# Mutating a nanobody against barrier-to-autointegration factor

The target was barrier-to-autointegration factor, a small DNA-binding protein. Its site was a largely hydrophobic helical surface with a few polar side chains, flanked by loops.

Target sequence: MSSTSQKHRDFVAEPMGEKPVGSLAGIGDVLGRKLEEKGFDKAYVVLGQFLVLRKDEELFREWLKETCGANAKQSRDCSGCLREWCDAFL

Starting nanobody: QVQLVETGGGLVQPGGSLRLSCTASGFTDDIGLVTWYRQAPGKQRELVAVIISIIDLENYTDSVRGRFTISRDNTKNMVYLQMNSLKPEDTAVYYCNVNGGGSWGQGTQVTVSS

Predicted starting complex, target first:
Amino acid sequence: MSSTSQKHRDFVAEPMGEKPVGSLAGIGDVLGRKLEEKGFDKAYVVLGQFLVLRKDEELFREWLKETCGANAKQSRDCSGCLREWCDAFL
Amino acid sequence: QVQLVETGGGLVQPGGSLRLSCTASGFTDDIGLVTWYRQAPGKQRELVAVIISIIDLENYTDSVRGRFTISRDNTKNMVYLQMNSLKPEDTAVYYCNVNGGGSWGQGTQVTVSS
């Protein structure tokens, strides 16, 4: 991995609880609103999608691009954040 | 704060069935993600099944697909894992987790005699 943002470090430091989807690395206000429109308003709903895809980061990144228009960096940041979170708490 | 209690484990012969229950207390109406994990002696905890109520999706690890069914009783805030065609390889302590929480219960032991 080339670098890890403070947002990423903050997210993986604790259980996600009721954090909004915008707390995920790579997901800002624009992508977050698009995800919310489709029912993904909490980070844990996006985690659920990642787990349904059996933590396949490539499939998850494709889903994210199709669902909210994430670019390559945004989708990698989000999938890596979720992977690391899962390794720490699940 | 959510507290989780797993029940329903026991000793069963190969080919048998068990139904595990996950009872959650102290939670709000926002329980939307439930996962089951298992941990065999000397092994790492592994994902078994997941259910997301908000998008009506469920999935399973390959080794249990077609044999295990995860379900939720929305009226009782309970989640179940129906385990059919049990094999010795399914022997483990089973845990549930809700909304990616950091707390784990004591788990429930499933033992499939060989």
């Amino acid at each position: 991995m080339s670098s890890t943002s403070q947002k990423h470090r903050d997210f993986v430091a604790e259980p996600m609880g009721e954090k909004p989807v915008g707390s995920l690395a790579g997901i800002g206000d624009v992508l977050g609103r698009k995800l919310e429109e489709k029912g993904f308003d909490k980070a844990y709903v996006v985690l659920g999608q990642f787990l349904v895809l059996r933590k396949d980061e490539e499939l998850f990144r494709e889903w994210l691009k199709e669902t909210c228009g994430a670019n390559a960096k945004q989708s990698r940041d989000c999938s890596g954040c979720l992977r690391e979170w899962c390794d720490a708490f699940l | 704060q959510v507290q989780l209690v797993e029940t329903g484990g026991g000793l069963v012969q190969p080919g048998g069935s068990l139904r595990l229950s996950c009872t959650a207390s102290g939670f709000t109406d926002d329980i939307g993600l439930v996962t089951w994990y298992r941990q065999a002696p000397g092994k790492q905890r592994e994902l078994v099944a997941v259910i997301i109520s908000i998008i009506d999706l469920e999935n399973y690890t390959d080794s249990v697909r077609g044999r295990f069914t995860i379900s939720r009783d929305n009226t009782k805030n309970m989640v179940y894992l129906q385990m059919n065609s049990l094999k010795p390889e399914d022997t483990a302590v089973y845990y549930c987790n809700v909304n990616g929480g950091g707390s784990w219960g004591q788990g429930t032991q499933v033992t499939v005699s060989s």

Numbering runs sequentially along each chain, without an antibody scheme. All structures and outcomes here were computed, and none was checked by experiment. Each candidate was built from and compared with the incumbent, the best design up to that point.

## Candidate 1

I54V and L57A, both in CDR2, were predicted to improve binding, and this became the incumbent. V54 settled against target G39 and V45, which the isoleucine had only grazed, while A57 still reached target V52. Binder I52 traded target V52 for V45. Smaller side chains may have let the loop sit better, though neither mutation was tested alone.

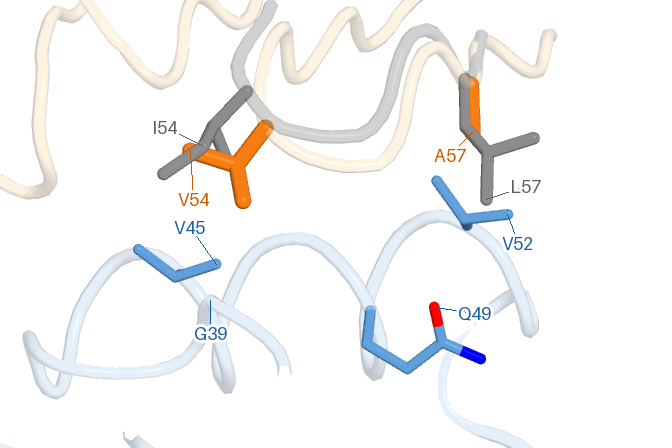
I54V and L57A near target G39, V45, Q49 and V52, with old side chains gray, new ones orange and target residues blue. In every panel, a dashed line is a polar contact in that particular model; some don't hold up in repeat predictions, and the text doesn't count them.

## Candidate 2

N99Y in CDR3 left predicted binding about level, and the incumbent stayed. Tyrosine kept the packing against target Y44 but gave up the asparagine's hydrogen bond to target E18. The ring brought no evident net benefit.

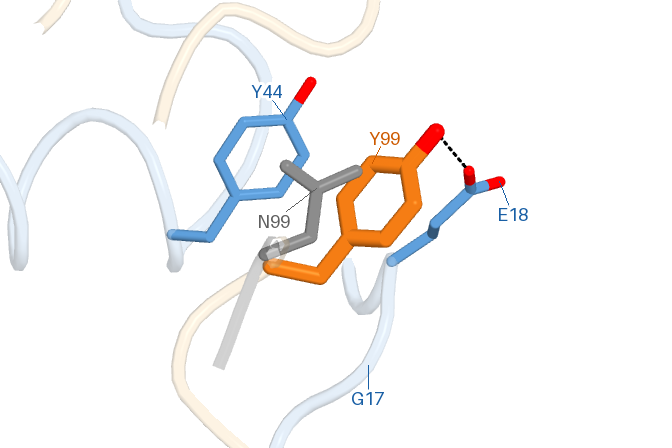
N99Y with target G17, E18 and Y44.

## Candidate 3

V54F in CDR2 underperformed in silico and was dropped. Phenylalanine still lay against target G39 and V45, but binder I52 swung back from target V45 to V52. The extra bulk probably undid the earlier adjustment of the loop.

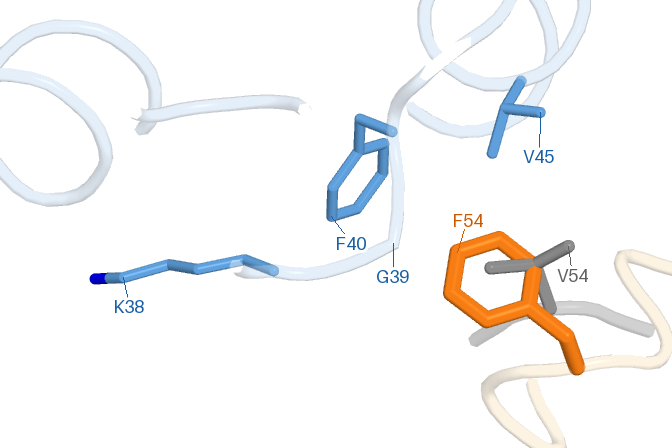
V54F with target K38, G39, F40 and V45.

## Candidate 4

With G101A and G102D in CDR3, predicted binding was weaker, so neither was kept. Both glycines had brushed target P15. D102 now packed against it, A101 made no lasting contact, and binder N99 lost its hydrogen bond to target E18. The loop may have needed the flexibility of one or both glycines.

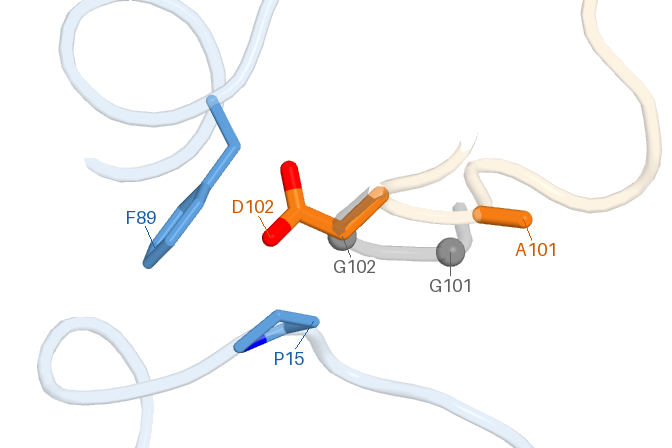
G101A and G102D with target P15 and F89.

## Candidate 5

G32P in CDR1 and G102N in CDR3 were strongly disfavored by the calculation and discarded. The glycines had lightly touched target Y44 and P15, respectively. No reliable complex emerged, so there were no new contacts to interpret. Proline's backbone restriction was one possible cause.

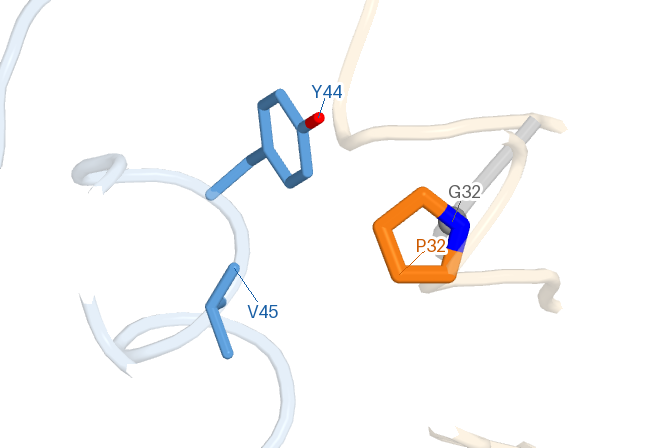
G32P with target Y44 and V45.

## Candidate 6

I52L in CDR2 outperformed the incumbent in silico by a wide margin and replaced it. Leucine retained target V45 and G48 and added Q49, while binder V54 gained packing against target F40. Binder N99 lost its hydrogen bond to target E18, evidently an affordable loss. Leucine branches farther from the backbone than isoleucine, which probably suited the hollow that G48 leaves in the target helix.

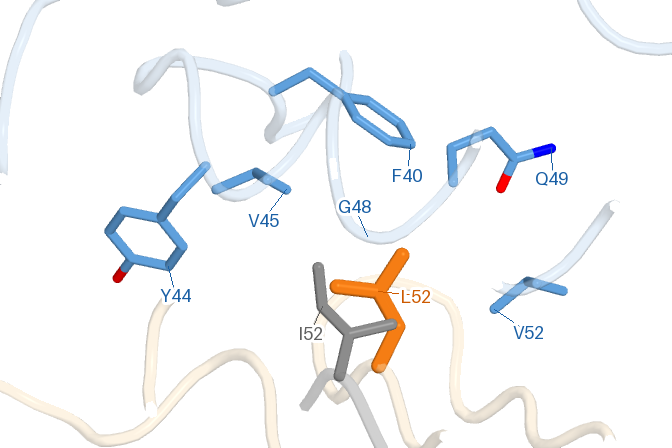
I52L with target F40, Y44, V45, G48, Q49 and V52.

## Candidate 7

D29R in CDR1 and A57Y in CDR2 were predicted to impair binding severely and were rejected. D29 had sat near the like-charged target E18, and A57 against target V52. The charge reversal looked sensible, but the pair gave no trustworthy pose. Crowding by the tyrosine could have masked any benefit.

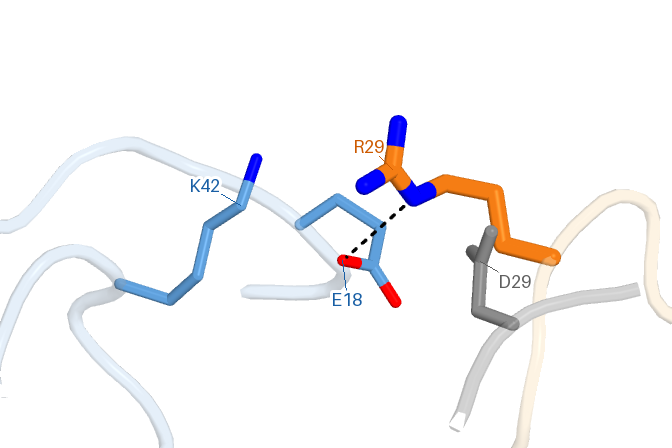
D29R with target E18 and K42.

## Candidate 8

L52Y in CDR2 made predicted binding far weaker, and leucine stayed. Its fit against target V45, G48 and Q49 gave way to a complex that could not be placed with confidence. The rigid phenol was probably too large for that space.

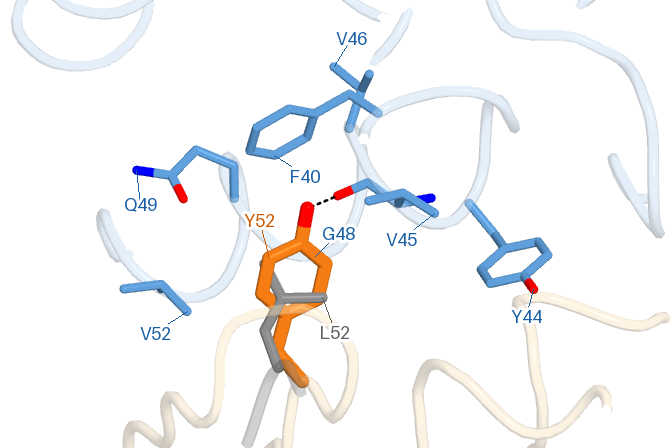
L52Y with target F40, Y44, V45, V46, G48, Q49 and V52.

## Candidate 9

The calculation favored G32N in CDR1 with I55N in CDR2, making this the incumbent. Where glycine had barely reached target Y44, N32 both packed against it and hydrogen-bonded to it. Position 55 exchanged packing on target F40 for a hydrogen bond to Q49. Both amides found polar partners, though their separate contributions were unresolved.

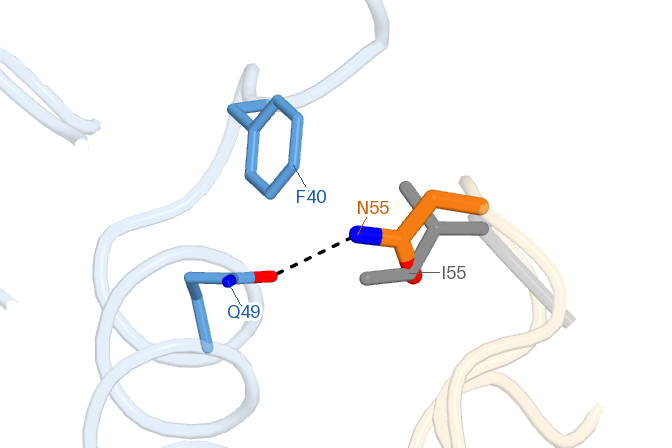
I55N with target F40 and Q49.

## Candidate 10

V34A in CDR1 and G100A in CDR3 gave stronger predicted binding, and both were carried forward. Position 34 had no steady target contact before or after. A100 kept the glycine's glancing contacts with target L47 and W85 and also brushed Y44. Such faint changes did not explain the gain.

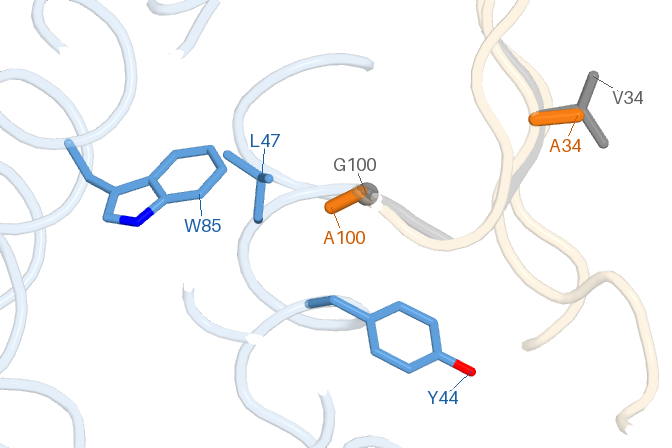
V34A and G100A with target Y44, L47 and W85.

## Candidate 11

L33I in CDR1 and N99D in CDR3 underperformed badly in silico and were not kept. I33 still met target Y44 and G48. D99 packed against target Y44 but lacked the hydrogen bond that N99 had by then formed with it. In the binder framework, Y37 lost target L90 and L47 lost target L51, while binder D29 moved away from target E18. These scattered changes suggested that the whole nanobody had shifted.

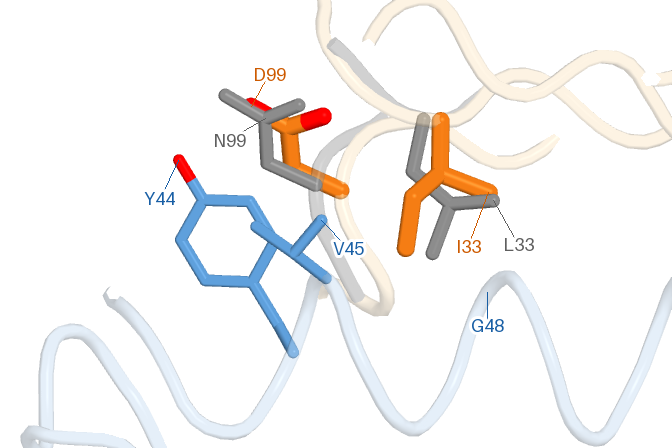
L33I and N99D with target Y44, V45 and G48.

## Candidate 12

Predicted binding fell sharply with L33Y and T35S in CDR1, leaving the incumbent in place. Y33 kept target G48 but exchanged Y44 for L51, and S35 lost the threonine's light touch on that same L51. Binder N32 stopped packing against target Y44, although binder A100 gained target M16. The larger ring may have pushed CDR1 off Y44.

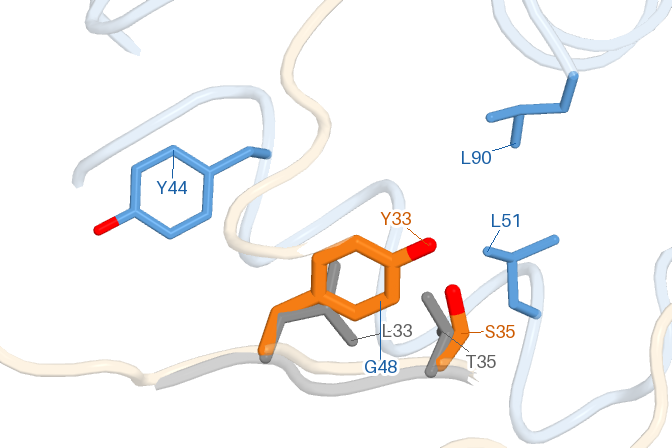
L33Y and T35S with target Y44, G48, L51 and L90.

## Candidate 13

D29G in CDR1 and S53A in CDR2 made no appreciable difference in silico and were not adopted. Glycine removed the negative charge near target E18, and position 53 had no steady target contact either way. That repulsion was probably minor, unless the two mutations offset each other.

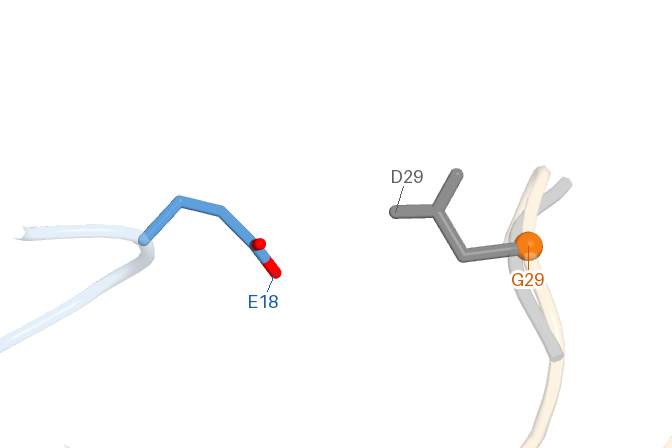
D29G with target E18.

## Candidate 14

N59D in CDR2 and N99L in CDR3 were disfavored by the calculation and set aside. D59 kept its packing on target V52 and R54 and formed a salt bridge with the latter, but lost the hydrogen bond to the V52 backbone. L99 touched target Y44 without hydrogen-bonding, and binder N32 lost its hold on that tyrosine. The salt bridge apparently could not cover these losses.

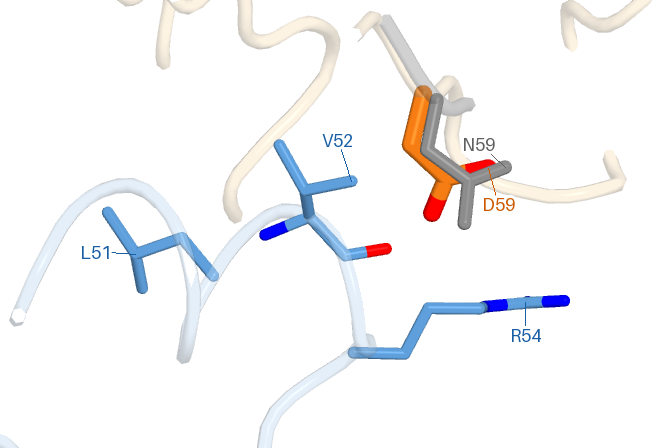
N59D with target L51, V52 and R54.

## Candidate 15

L33I in CDR1 and V54L in CDR2 were predicted to impair binding greatly, so the incumbent stood. I33 retained target Y44 and G48, and L54 retained target G39 and F40. However, binder L54 and L52 both lost target V45, and binder N99 lost its hydrogen bond to target Y44. Extra bulk at 54 fitted the earlier pattern, but L33I could also have been responsible.

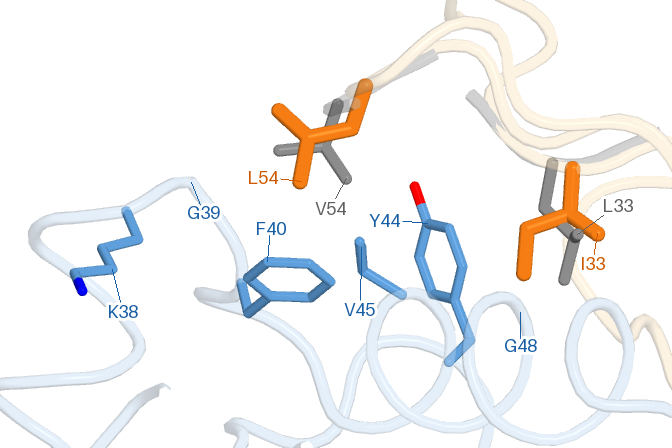
L33I and V54L with target K38, G39, F40, Y44, V45 and G48.

## Candidate 16

L52Q and A57L in CDR2 gave much weaker predicted binding and were discarded. Q52 kept target G48, slipped from V45 to V52 and hydrogen-bonded to Q49, while binder N55 lost its own bond to that glutamine. L57 met target V52 just as alanine had. Hydrophobic packing seemed to have been sacrificed merely to relocate a hydrogen bond.

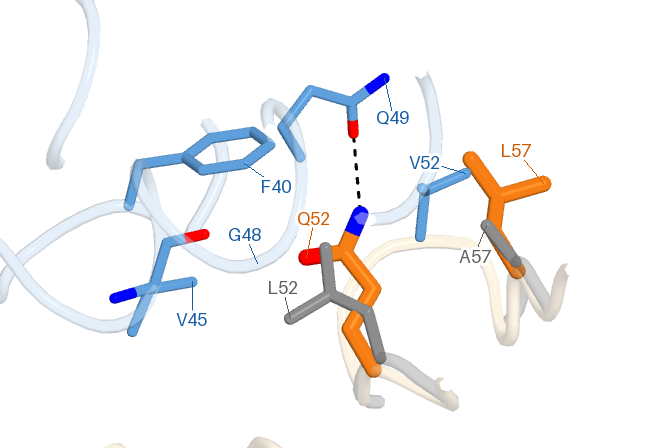
L52Q and A57L with target F40, V45, G48, Q49 and V52.

## Candidate 17

N99V in CDR3 underperformed in silico and was not retained. Valine lost both the packing and the hydrogen bond with target Y44, and binder N32 lost the same interactions. This suggested that N99 helped hold N32 in place.

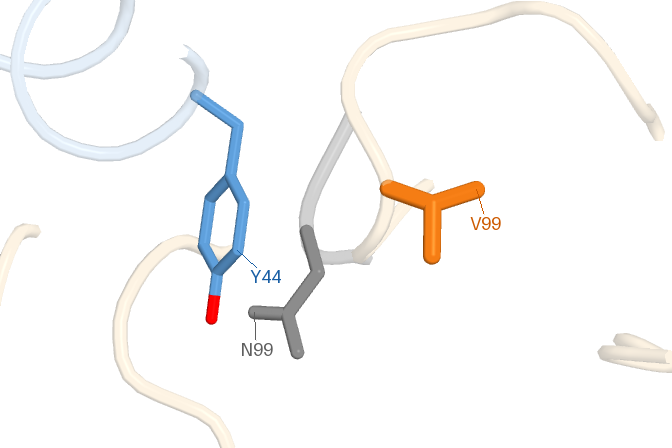
N99V with target Y44.

## What this target wants from a binder

The best design was candidate 10, whose modelled interface was confident and whose predicted binding was far stronger than the start's. It carried G32N, V34A, I52L, I54V, I55N, L57A and G100A.

Final nanobody: QVQLVETGGGLVQPGGSLRLSCTASGFTDDINLATWYRQAPGKQRELVAVILSVNDAENYTDSVRGRFTISRDNTKNMVYLQMNSLKPEDTAVYYCNVNAGGSWGQGTQVTVSS

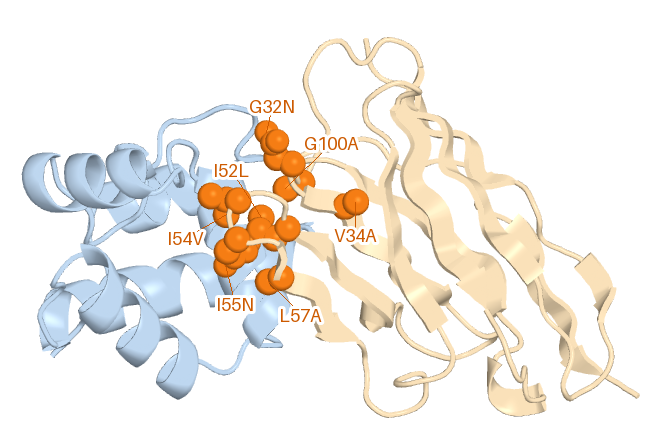
The final complex, with the target pale blue, the binder pale orange and side chains that differ from the start as orange spheres.

The predictions favored compact hydrophobic side chains over the target helix. The clearest case was leucine at binder position 52, against target V45, G48 and Q49. Valine suited 54, beside target G39, F40 and V45. The design also kept L33 on target Y44 and G48, and V50 and A57 on target V52. Framework L47 covered target L51, while framework Y37 and W104 covered target L90.

Around that core, the calculation favored small neutral amides: binder N32 and N99 at target Y44, N55 at target Q49, and N59 at the target V52 backbone. Tyrosine was tolerated at 99, but only tested before N32 arrived. Charge looked less useful. Binder D62 kept a salt bridge with target R54, yet candidates that added another or removed the repulsion near target E18 gained nothing.

The predictions argued most directly against aromatic bulk at binder 52 or 54, and valine at 99. Replacing L33 or G102, enlarging A57 and putting glutamine at 52 also accompanied poorer results, but always with a second mutation, so those warnings were less certain.